The starting design is an antibody Fv modelled against a heavy-metal-associated domain-containing protein from Comamonadaceae.

Target: MSTTKTLYQIDNMDCSSEEAQIRGRLGKLTGVRDLSFDLKQRKLTVEHDVDALAAIEAALREIGMNAKRT

Starting design: VH: QVQLVESGGGLVKPGGSLRLSCAASGFTFRDHKMNWVRQAPGKGLEWVGRIKSGSHGGTTDHAAPVKGRFAISRDDSENTLYLQMNSLKTEDTAVYYCTTKYFADLGPFILVSYVWGQGTMVTVSS VL: DIQMTQSPSSLSASVGDRVTITCRAGQSVGYVLNWYQQKPGKAPKLLIYAASRLQSGVPSRFSGSGSGTDFTLTISSLQREDFATYYCQQYNRRWSFGGGTKVEIK

Modelled complex:
């Protein structure tokens, strides 16, 4: 099983409200292994199975997060 | 049931002060950031400011026309948001709304909502 | 702050018409754009979030499209209850609203 880390800049993530929404949604996805948040820099690191990337990005859009891969 | 109810509006003279309240129920208030939005009679919607969740310091940001005159605060033990308005001007006359993003993951689908109160009218007039 | 330019500012239409409202952001907001409907004396009601996601309970005749700077709200067949003012709103950081589009009976 191949895993990787993807870093996102999420411009509208600036407090625990957004973190909770992201944890709640991404935590239910198959292939998401870990979530690491930096609210000051508005960054999210996702450790995930390689084939989960599309589902992660669809979920971030679904909950209204302006996420850009970096 | 998620609900927001504003109160404290009224008639005040220019230079005066007024404090608005927004009572919240049906969600974990302390974990939500809160916004104030206003609408002058016959005009569009204008963002007034935001306060972050209390669990992350409750820092605030304000729109330029009100910065230094308005202060947003929250009391998480009373589930209440406040807007302290000082040095009021006639152009501050508006209906004031509190609003927040509400999110629920219902399994197969997501509910995203922006919950608004009914508004409270502030009239600044001589 | 990100300026939101909404057009037209008003329009007249008949029941059954297709109505298109546009919103342009002064800089990219990605997908983080809402559409609201507001009737006189009422709070705004969310129609569309994340540019194209229909809010629960909103009729499917409403749709949203676009990303970045250019966004469109479409009402495919206008109903009597759709005569209202419509606002776009970006929420990337600090919020800002378009100037509104009043949809009136022809």
């Amino acid at each position: 099983m191949s895993t990787t880390k993807t870093l996102y800049q999420i411009d509208n993530m600036d407090c625990s409200s957004e973190e909770a929404q992201i944890r709640g949604r991404l935590g239910k996805l198959t292939g998401v292994r870990d979530l690491s948040f930096d609210l000051k820099q508005r960054k999210l690191t996702v450790e995930h199975d390689v084939d989960a990337l599309a589902a992660i990005e669809a979920a971030l859009r679904e909950i209204g997060m302006n996420a850009k891969r970096t | 049931q998620v609900q927001l109810v504003e109160s404290g509006g009224g008639l005040v003279k220019p230079g005066g002060s007024l404090r608005l309240s927004c009572a919240a129920s049906g969600f974990t208030f302390r974990d939500h950031k809160m916004n104030w939005v206003r609408q002058a009679p016959g005009k569009g919607l204008e963002w007034v400011g935001r306060i972050k969740s209390g669990s992350h310091g409750g820092t605030t940001d304000h729109a330029a026309p009100v910065k230094g005159r308005f202060a947003i605060s929250r009391d998480d033990s009373e589930n209440t948001l406040y807007l302290q308005m000082n040095s009021l001007k006639t152009e501050d006359t508006a209906v004031y709304y509190c609003t927040t993003k509400y999110f629920a993951d219902l399994g197969p689908f997501i509910l995203v909502s922006y919950v608004w109160g009914q508004g409270t009218m502030v009239t600044v007039s001589s | 702050d990100i300026q939101m330019t909404q057009s037209p500012s008003s329009l007249s239409a008949s029941v059954g018409d297709r109505v298109t409202i546009t919103c342009r952001a002064g800089q990219s907001v990605g997908y983080v754009l809402n559409w609201y409907q507001q009737k006189p004396g009422k709070a705004p009601k969310l129609l569309i979030y994340a540019a194209s996601r229909l809010q629960s309970g909103v009729p499917s005749r409403f749709s949203g499209s676009g990303s970045g700077t250019d966004f469109t709200l479409t009402i495919s067949s206008l109903q009597r209850e759709d005569f209202a003012t419509y606002y776009c709103q970006q929420y990337n950081r600090r919020w800002s609203f378009g100037g509104g589009t009043k949809v009136e009976i022809k």

Binder residues carry H: (heavy chain) or L: (light chain) and are numbered sequentially along each chain; target residues have no prefix. All structures and outcomes here are computed predictions, untested by experiment.

H:K33, H:K52 and H:S53 meet the target between D14 and E18, where a loop enters a helix. CDR-H3 lies across the helices, with H:F103 and H:I110 against I63 and H:D105 forming salt bridges to R25 and K28. L:Y31 rests on R61, while L:N92 and L:R93 reach the loop bearing D11 and N12. This is the first working design, and each candidate is built on and compared with the current one.

What does H:S53R + L:R53F + L:N92D do?

Result: The modelled interface deteriorates. H:R53 keeps the serine's hydrogen bond to S16, and L:F53 settles against R61 and E62. However, L:D92 in CDR-L3 loses the backbone hydrogen bond with N12 and puts a negative charge beside D11, a repulsion that may outweigh the added packing.

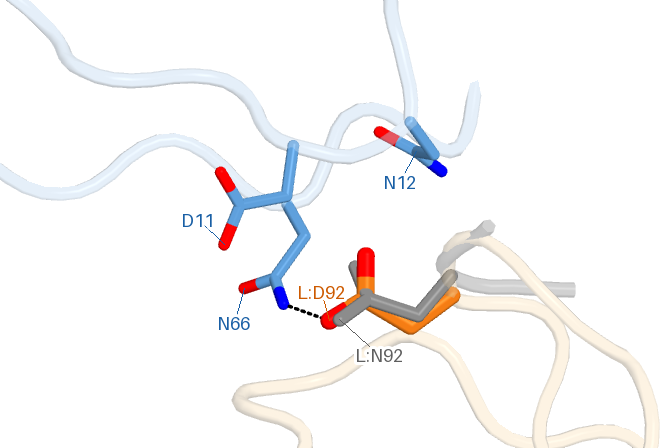
L:N92D is shown with D11, N12 and N66, the old side chain in gray, the new in orange and target residues in blue. These views use one predicted model apiece and draw its polar contacts as dashes; only those that persist from model to model count as bonds in the text.

How does H:D31H + H:H32T + L:V29H fare?

Result: It is predicted to be harmless but no better, so it is not kept. All these CDR1 positions start at the fringe of the interface. H:H31 still grazes S17, H:T32 loses touch, and L:H29 gains a backbone hydrogen bond to N66 without evident net benefit.

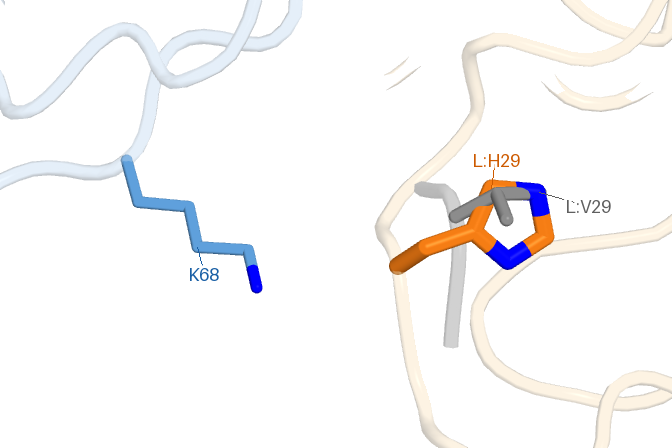
L:V29H is shown with target K68.

What follows from H:I110D + L:R93E?

Result: The predicted effect is strongly negative, and the binder can no longer be placed reliably. H:I110 normally lies against R25, E62 and I63, while L:R93 pairs with D11. The mutations plausibly remove hydrophobic packing and bring acids toward the acidic E62 and D11.

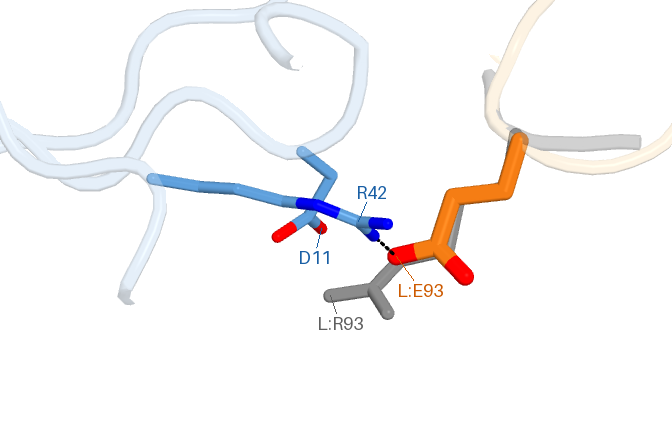
L:R93E is shown with target D11 and R42.

What happens with H:K33Y + H:K52S?

Result: Predicted affinity is lower. Tyrosine covers D14, C15 and E18 but cannot replace the salt bridges of H:K33, and the short H:S52 loses the hydrogen bond to the D14 backbone. Although H:R50 now pairs with D14, this acidic patch seems to prefer the lysines.

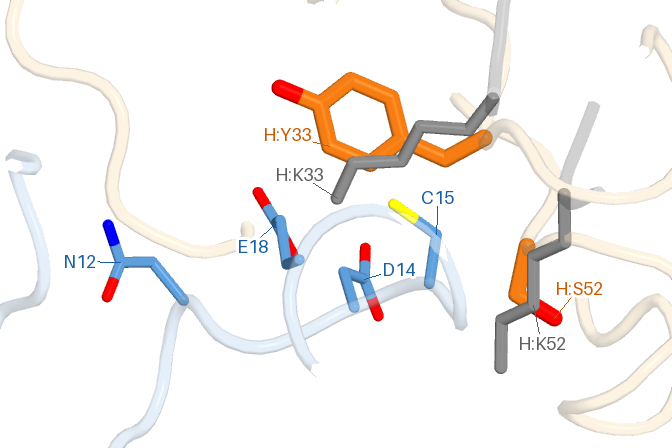
H:K33Y + H:K52S is shown with target N12, D14, C15 and E18.

How does H:H56W + H:K101N + L:A50D compare?

Result: It underperforms badly in silico, leaving no trustworthy binding geometry. Shortening H:K101 could break its hydrogen bonds to Q21 and the I63 backbone. The bulky tryptophan in CDR-H2, or a charge where L:A50 skims R61 and G64, could also be responsible.

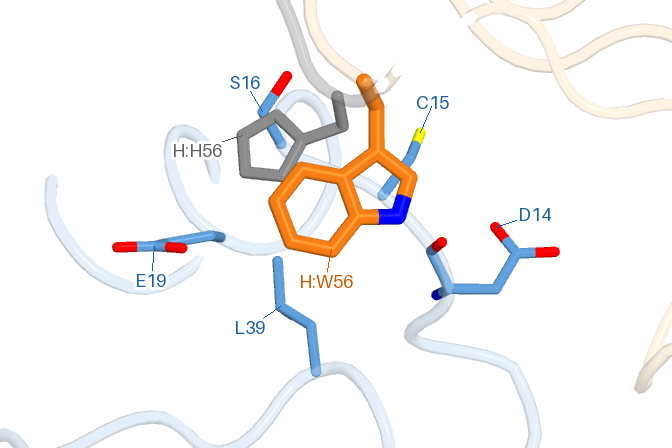
H:H56W is shown with target D14, C15, S16, E19 and L39.

What comes of H:H56S + H:A104Y + L:V32T?

Result: The predicted effect is neutral, and the working design stands. Unlike the histidine, H:S56 fits against C15 and hydrogen-bonds to S16. L:T32 adds contact with N12, while H:Y104 stays off the target. The contacts do not explain why these gains bring no advantage.

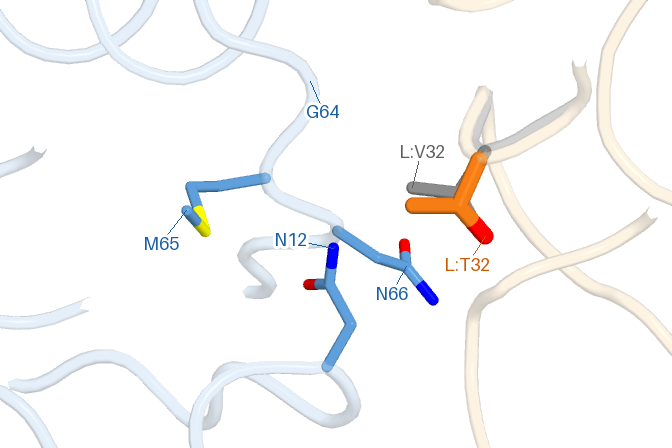
L:V32T is shown with target N12, G64, M65 and N66.

What does L:Y31L + L:Y91L change?

Result: Predicted affinity is about the same, and neither mutation is adopted. L:L31 rests against R61 as the tyrosine does, suggesting that a ring is not essential there. L:L91 remains marginal, and CDR-H3 loses some contacts while gaining a backbone hydrogen bond to K28.

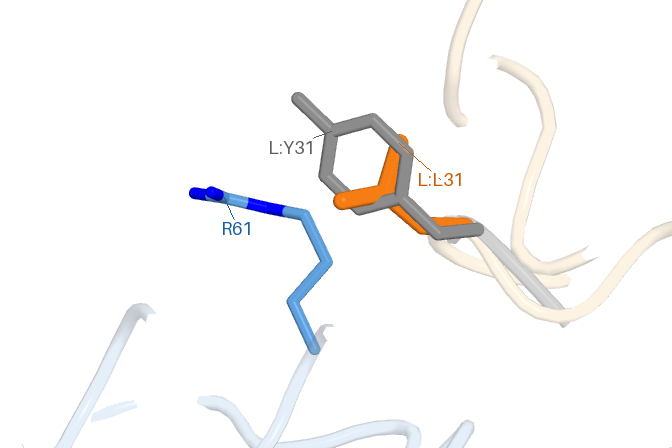
L:Y31L is shown with target R61.

What is the effect of H:K52F + L:A50Y?

Result: The pair is predicted to be very harmful, and the binder's placement becomes uncertain. A phenylalanine side chain cannot donate the lysine's hydrogen bond to the D14 backbone. Tyrosine may also be too large for the space L:A50 occupies near R61 and G64.

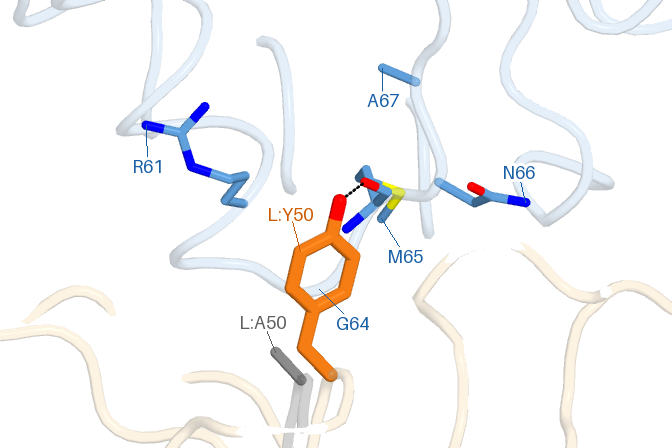
L:A50Y is shown with target R61, G64, M65, N66 and A67.

How does the design respond to H:S53M + H:F103N?

Result: It underperforms in silico. H:M53 exchanges the hydrogen bond to S16 for contact with S17. H:N103 hydrogen-bonds to Q21 but gives up the ring's packing against Q21 and I63. Either trade could be costly, since each changes the kind of chemistry offered to the target.

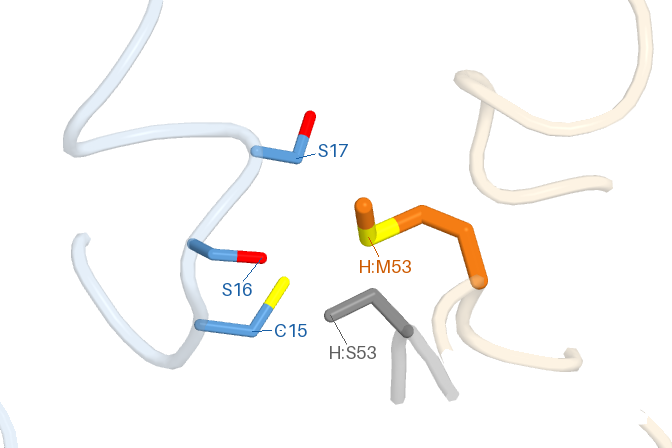
H:S53M is shown with target C15, S16 and S17.

What about H:S53F + L:Y31D?

Result: The predicted effect is negative. H:F53 spreads over C15, S16 and S17 but lacks the serine's hydrogen bond. L:D31 only brushes R61 and forms no salt bridge, so an opposite charge apparently does not replace the tyrosine's packing.

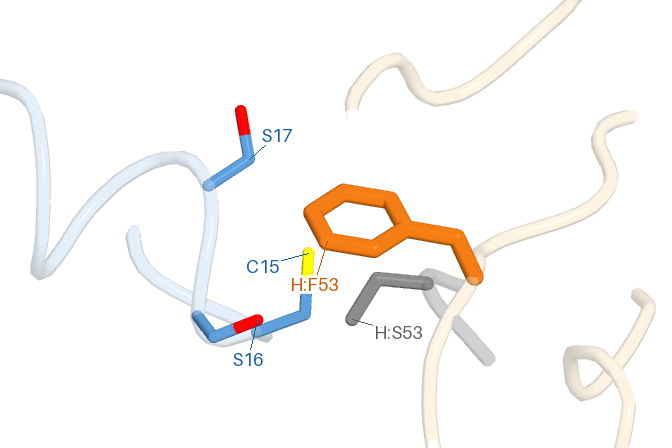
H:S53F is shown with target C15, S16 and S17.

Where does L:V32T + L:R53T lead?

Result: The candidate performs about equally in silico and is set aside. Threonine, similar to valine in shape, preserves the contact with N66. L:R53 only skirts R61 and E62, so there is probably little to lose by shortening it.

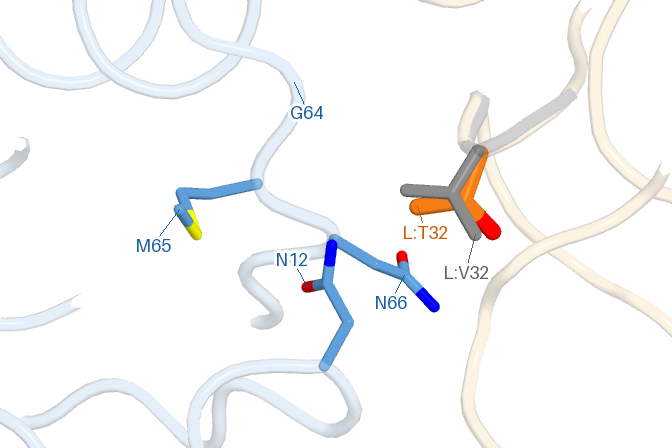
L:V32T is shown with target N12, G64, M65 and N66.

What does H:H56S + H:F103Y + L:S52N do?

Result: The modelled interface improves, and this becomes the working design. H:S56 brings a previously idle CDR-H2 position against C15 and hydrogen-bonds to the S16 backbone. H:Y103 retains aromatic packing with Q21 and I63, while L:N52 drops the hydrogen bond to R61. The small hydroxyl side chain looks well suited to the start of the helix, but H:H56S also appears in a neutral candidate, so it cannot take sole credit.

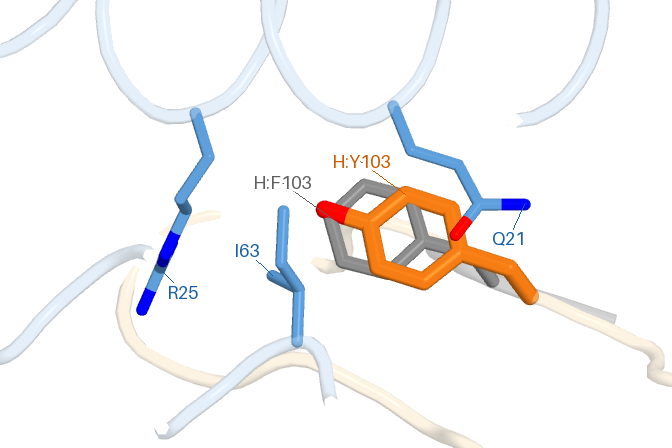
H:F103Y is shown with target Q21, R25 and I63.

How does H:F109T + L:Y91F fare?

Result: Predicted affinity is higher, and both mutations join the working design. Without the hydroxyl, the L:F91 ring sits against G64, which the tyrosine only grazes; a glycine leaves room for such an approach. H:T109 hardly reaches R25, but neighbouring H:P108 gains a backbone hydrogen bond to it. Either adjustment may help, even as L:R93 loses its salt bridge with D11.

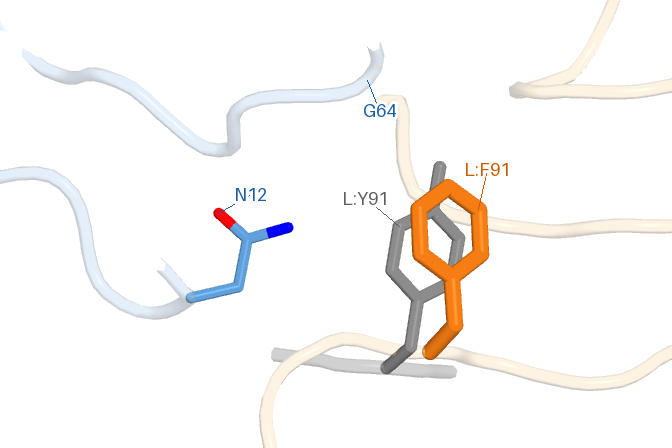
L:Y91F is shown with target N12 and G64.

What happens with H:S56G + L:G30K?

Result: The modelled interface deteriorates sharply. H:G56 loses the serine's hydrogen bonding to S16 and most of its contact with C15, while L:K30 reaches the A67 backbone. This suggests that the serine matters, although replacing the flexible CDR-L1 glycine may carry its own cost.

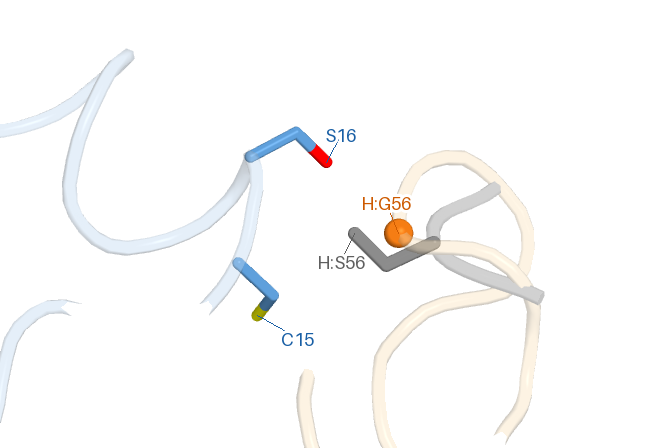
H:S56G is shown with target C15 and S16.

What follows from H:K33G + H:S56D + L:G30Y?

Result: Predicted affinity is much lower. H:D56 preserves the hydrogen bonding to S16, and L:Y30 adds packing with N66 and K68. However, H:G33 forfeits the salt bridges to D14 and E18, and CDR-H3 loses contacts with Q21 and I63. Removing a positive charge while adding a negative one probably suits the acidic patch poorly.

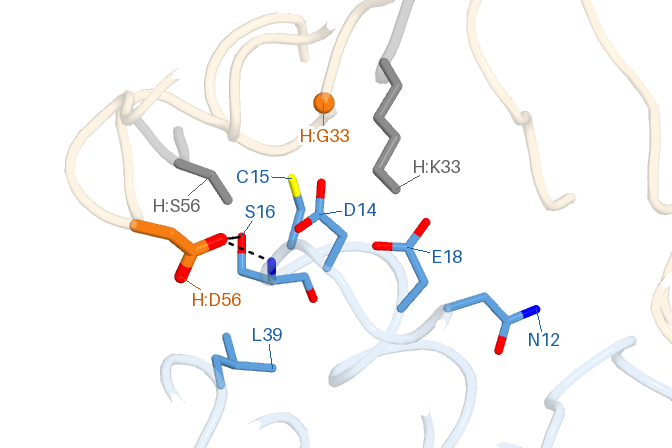
H:S56D + H:K33G is shown with target N12, D14, C15, S16, E18 and L39.

How does L:Y31D + L:Y49E compare?

Result: It is predicted to be severely harmful, with no dependable model of the complex. In the working design, L:Y31 leans on R61, and the framework residue L:Y49 covers I63 and G64 and hydrogen-bonds to the I63 backbone. Acids would likely lose that packing, and glutamate is a poor partner for backbone carbonyls or nearby E62.

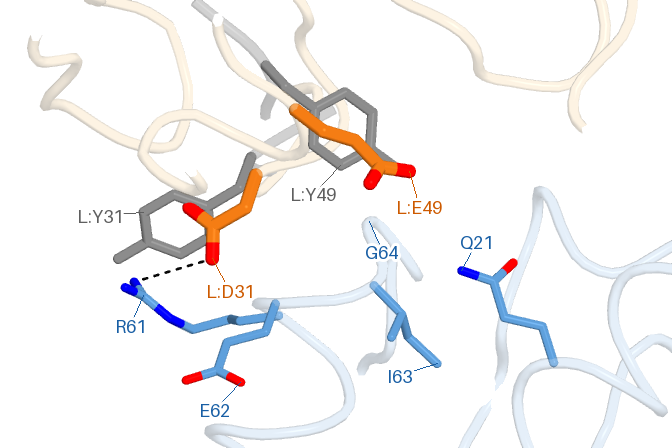
L:Y49E + L:Y31D is shown with target Q21, R61, E62, I63 and G64.

What comes of H:Y114F + L:N52S?

Result: The pair is predicted to be helpful and is carried forward. Neither position holds a steady target contact before or after, and the restored L:S52 does not regain its bond to R61. Elsewhere, L:Y49 shifts its hydrogen bonding from the backbone of I63 to that of E62 and G64, and L:R93 meets N12, while the bonds from H:K101 to Q21 and H:P108 to R25 disappear. The benefit may be indirect; the contacts do not settle it.

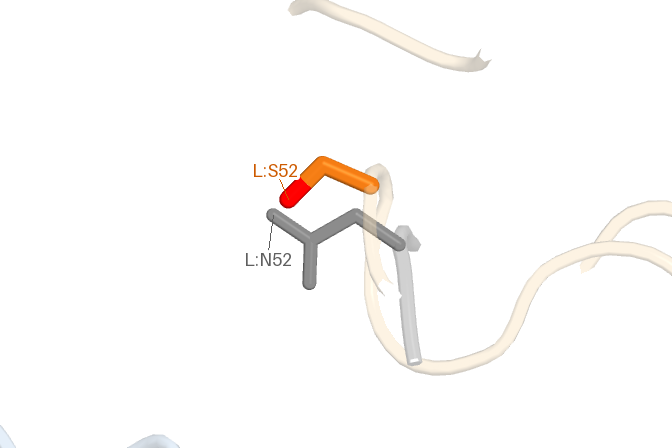
L:N52S is shown, with no target residue near enough to draw.

This candidate is the best overall and far outperforms the starting design in silico, with a confidently modelled interface. It differs from the start by H:H56S + H:F103Y + H:F109T + H:Y114F + L:Y91F.

Final design: VH: QVQLVESGGGLVKPGGSLRLSCAASGFTFRDHKMNWVRQAPGKGLEWVGRIKSGSSGGTTDHAAPVKGRFAISRDDSENTLYLQMNSLKTEDTAVYYCTTKYYADLGPTILVSFVWGQGTMVTVSS VL: DIQMTQSPSSLSASVGDRVTITCRAGQSVGYVLNWYQQKPGKAPKLLIYAASRLQSGVPSRFSGSGSGTDFTLTISSLQREDFATYYCQQFNRRWSFGGGTKVEIK

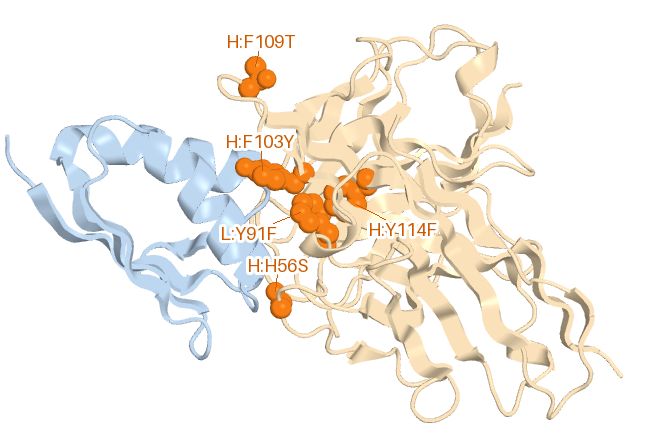
The final complex is shown with the target in pale blue, the binder in pale orange and side chains that differ from the start as orange spheres.

Around D14 to E18, the predictions favor positive charge and small polar side chains: lysines at H:33 and H:52 for the acids, and serine at H:56 for C15 and S16. Serine also seems preferable at H:53, since every candidate with a larger residue there underperforms.

Across the helices, they favor an aromatic ring at H:103 and a hydrophobic side chain at H:110 over I63, a long hydrogen-bond donor at H:101, and, near G64, tyrosine at L:49 and phenylalanine at L:91. H:D105 pairs with R25 and K28, though no candidate varies it. L:31 appears to need a side chain that can lie against R61, such as tyrosine or leucine, while L:N92 and L:R93 supply hydrogen bonds around D11 and N12.

The predictions disfavor new acids near D11 or the R61 to G64 stretch, loss of the interface lysines, and replacement of the small L:G30 or L:A50 with larger residues. Because every candidate combines mutations, these preferences are inferred from patterns rather than established for any single position.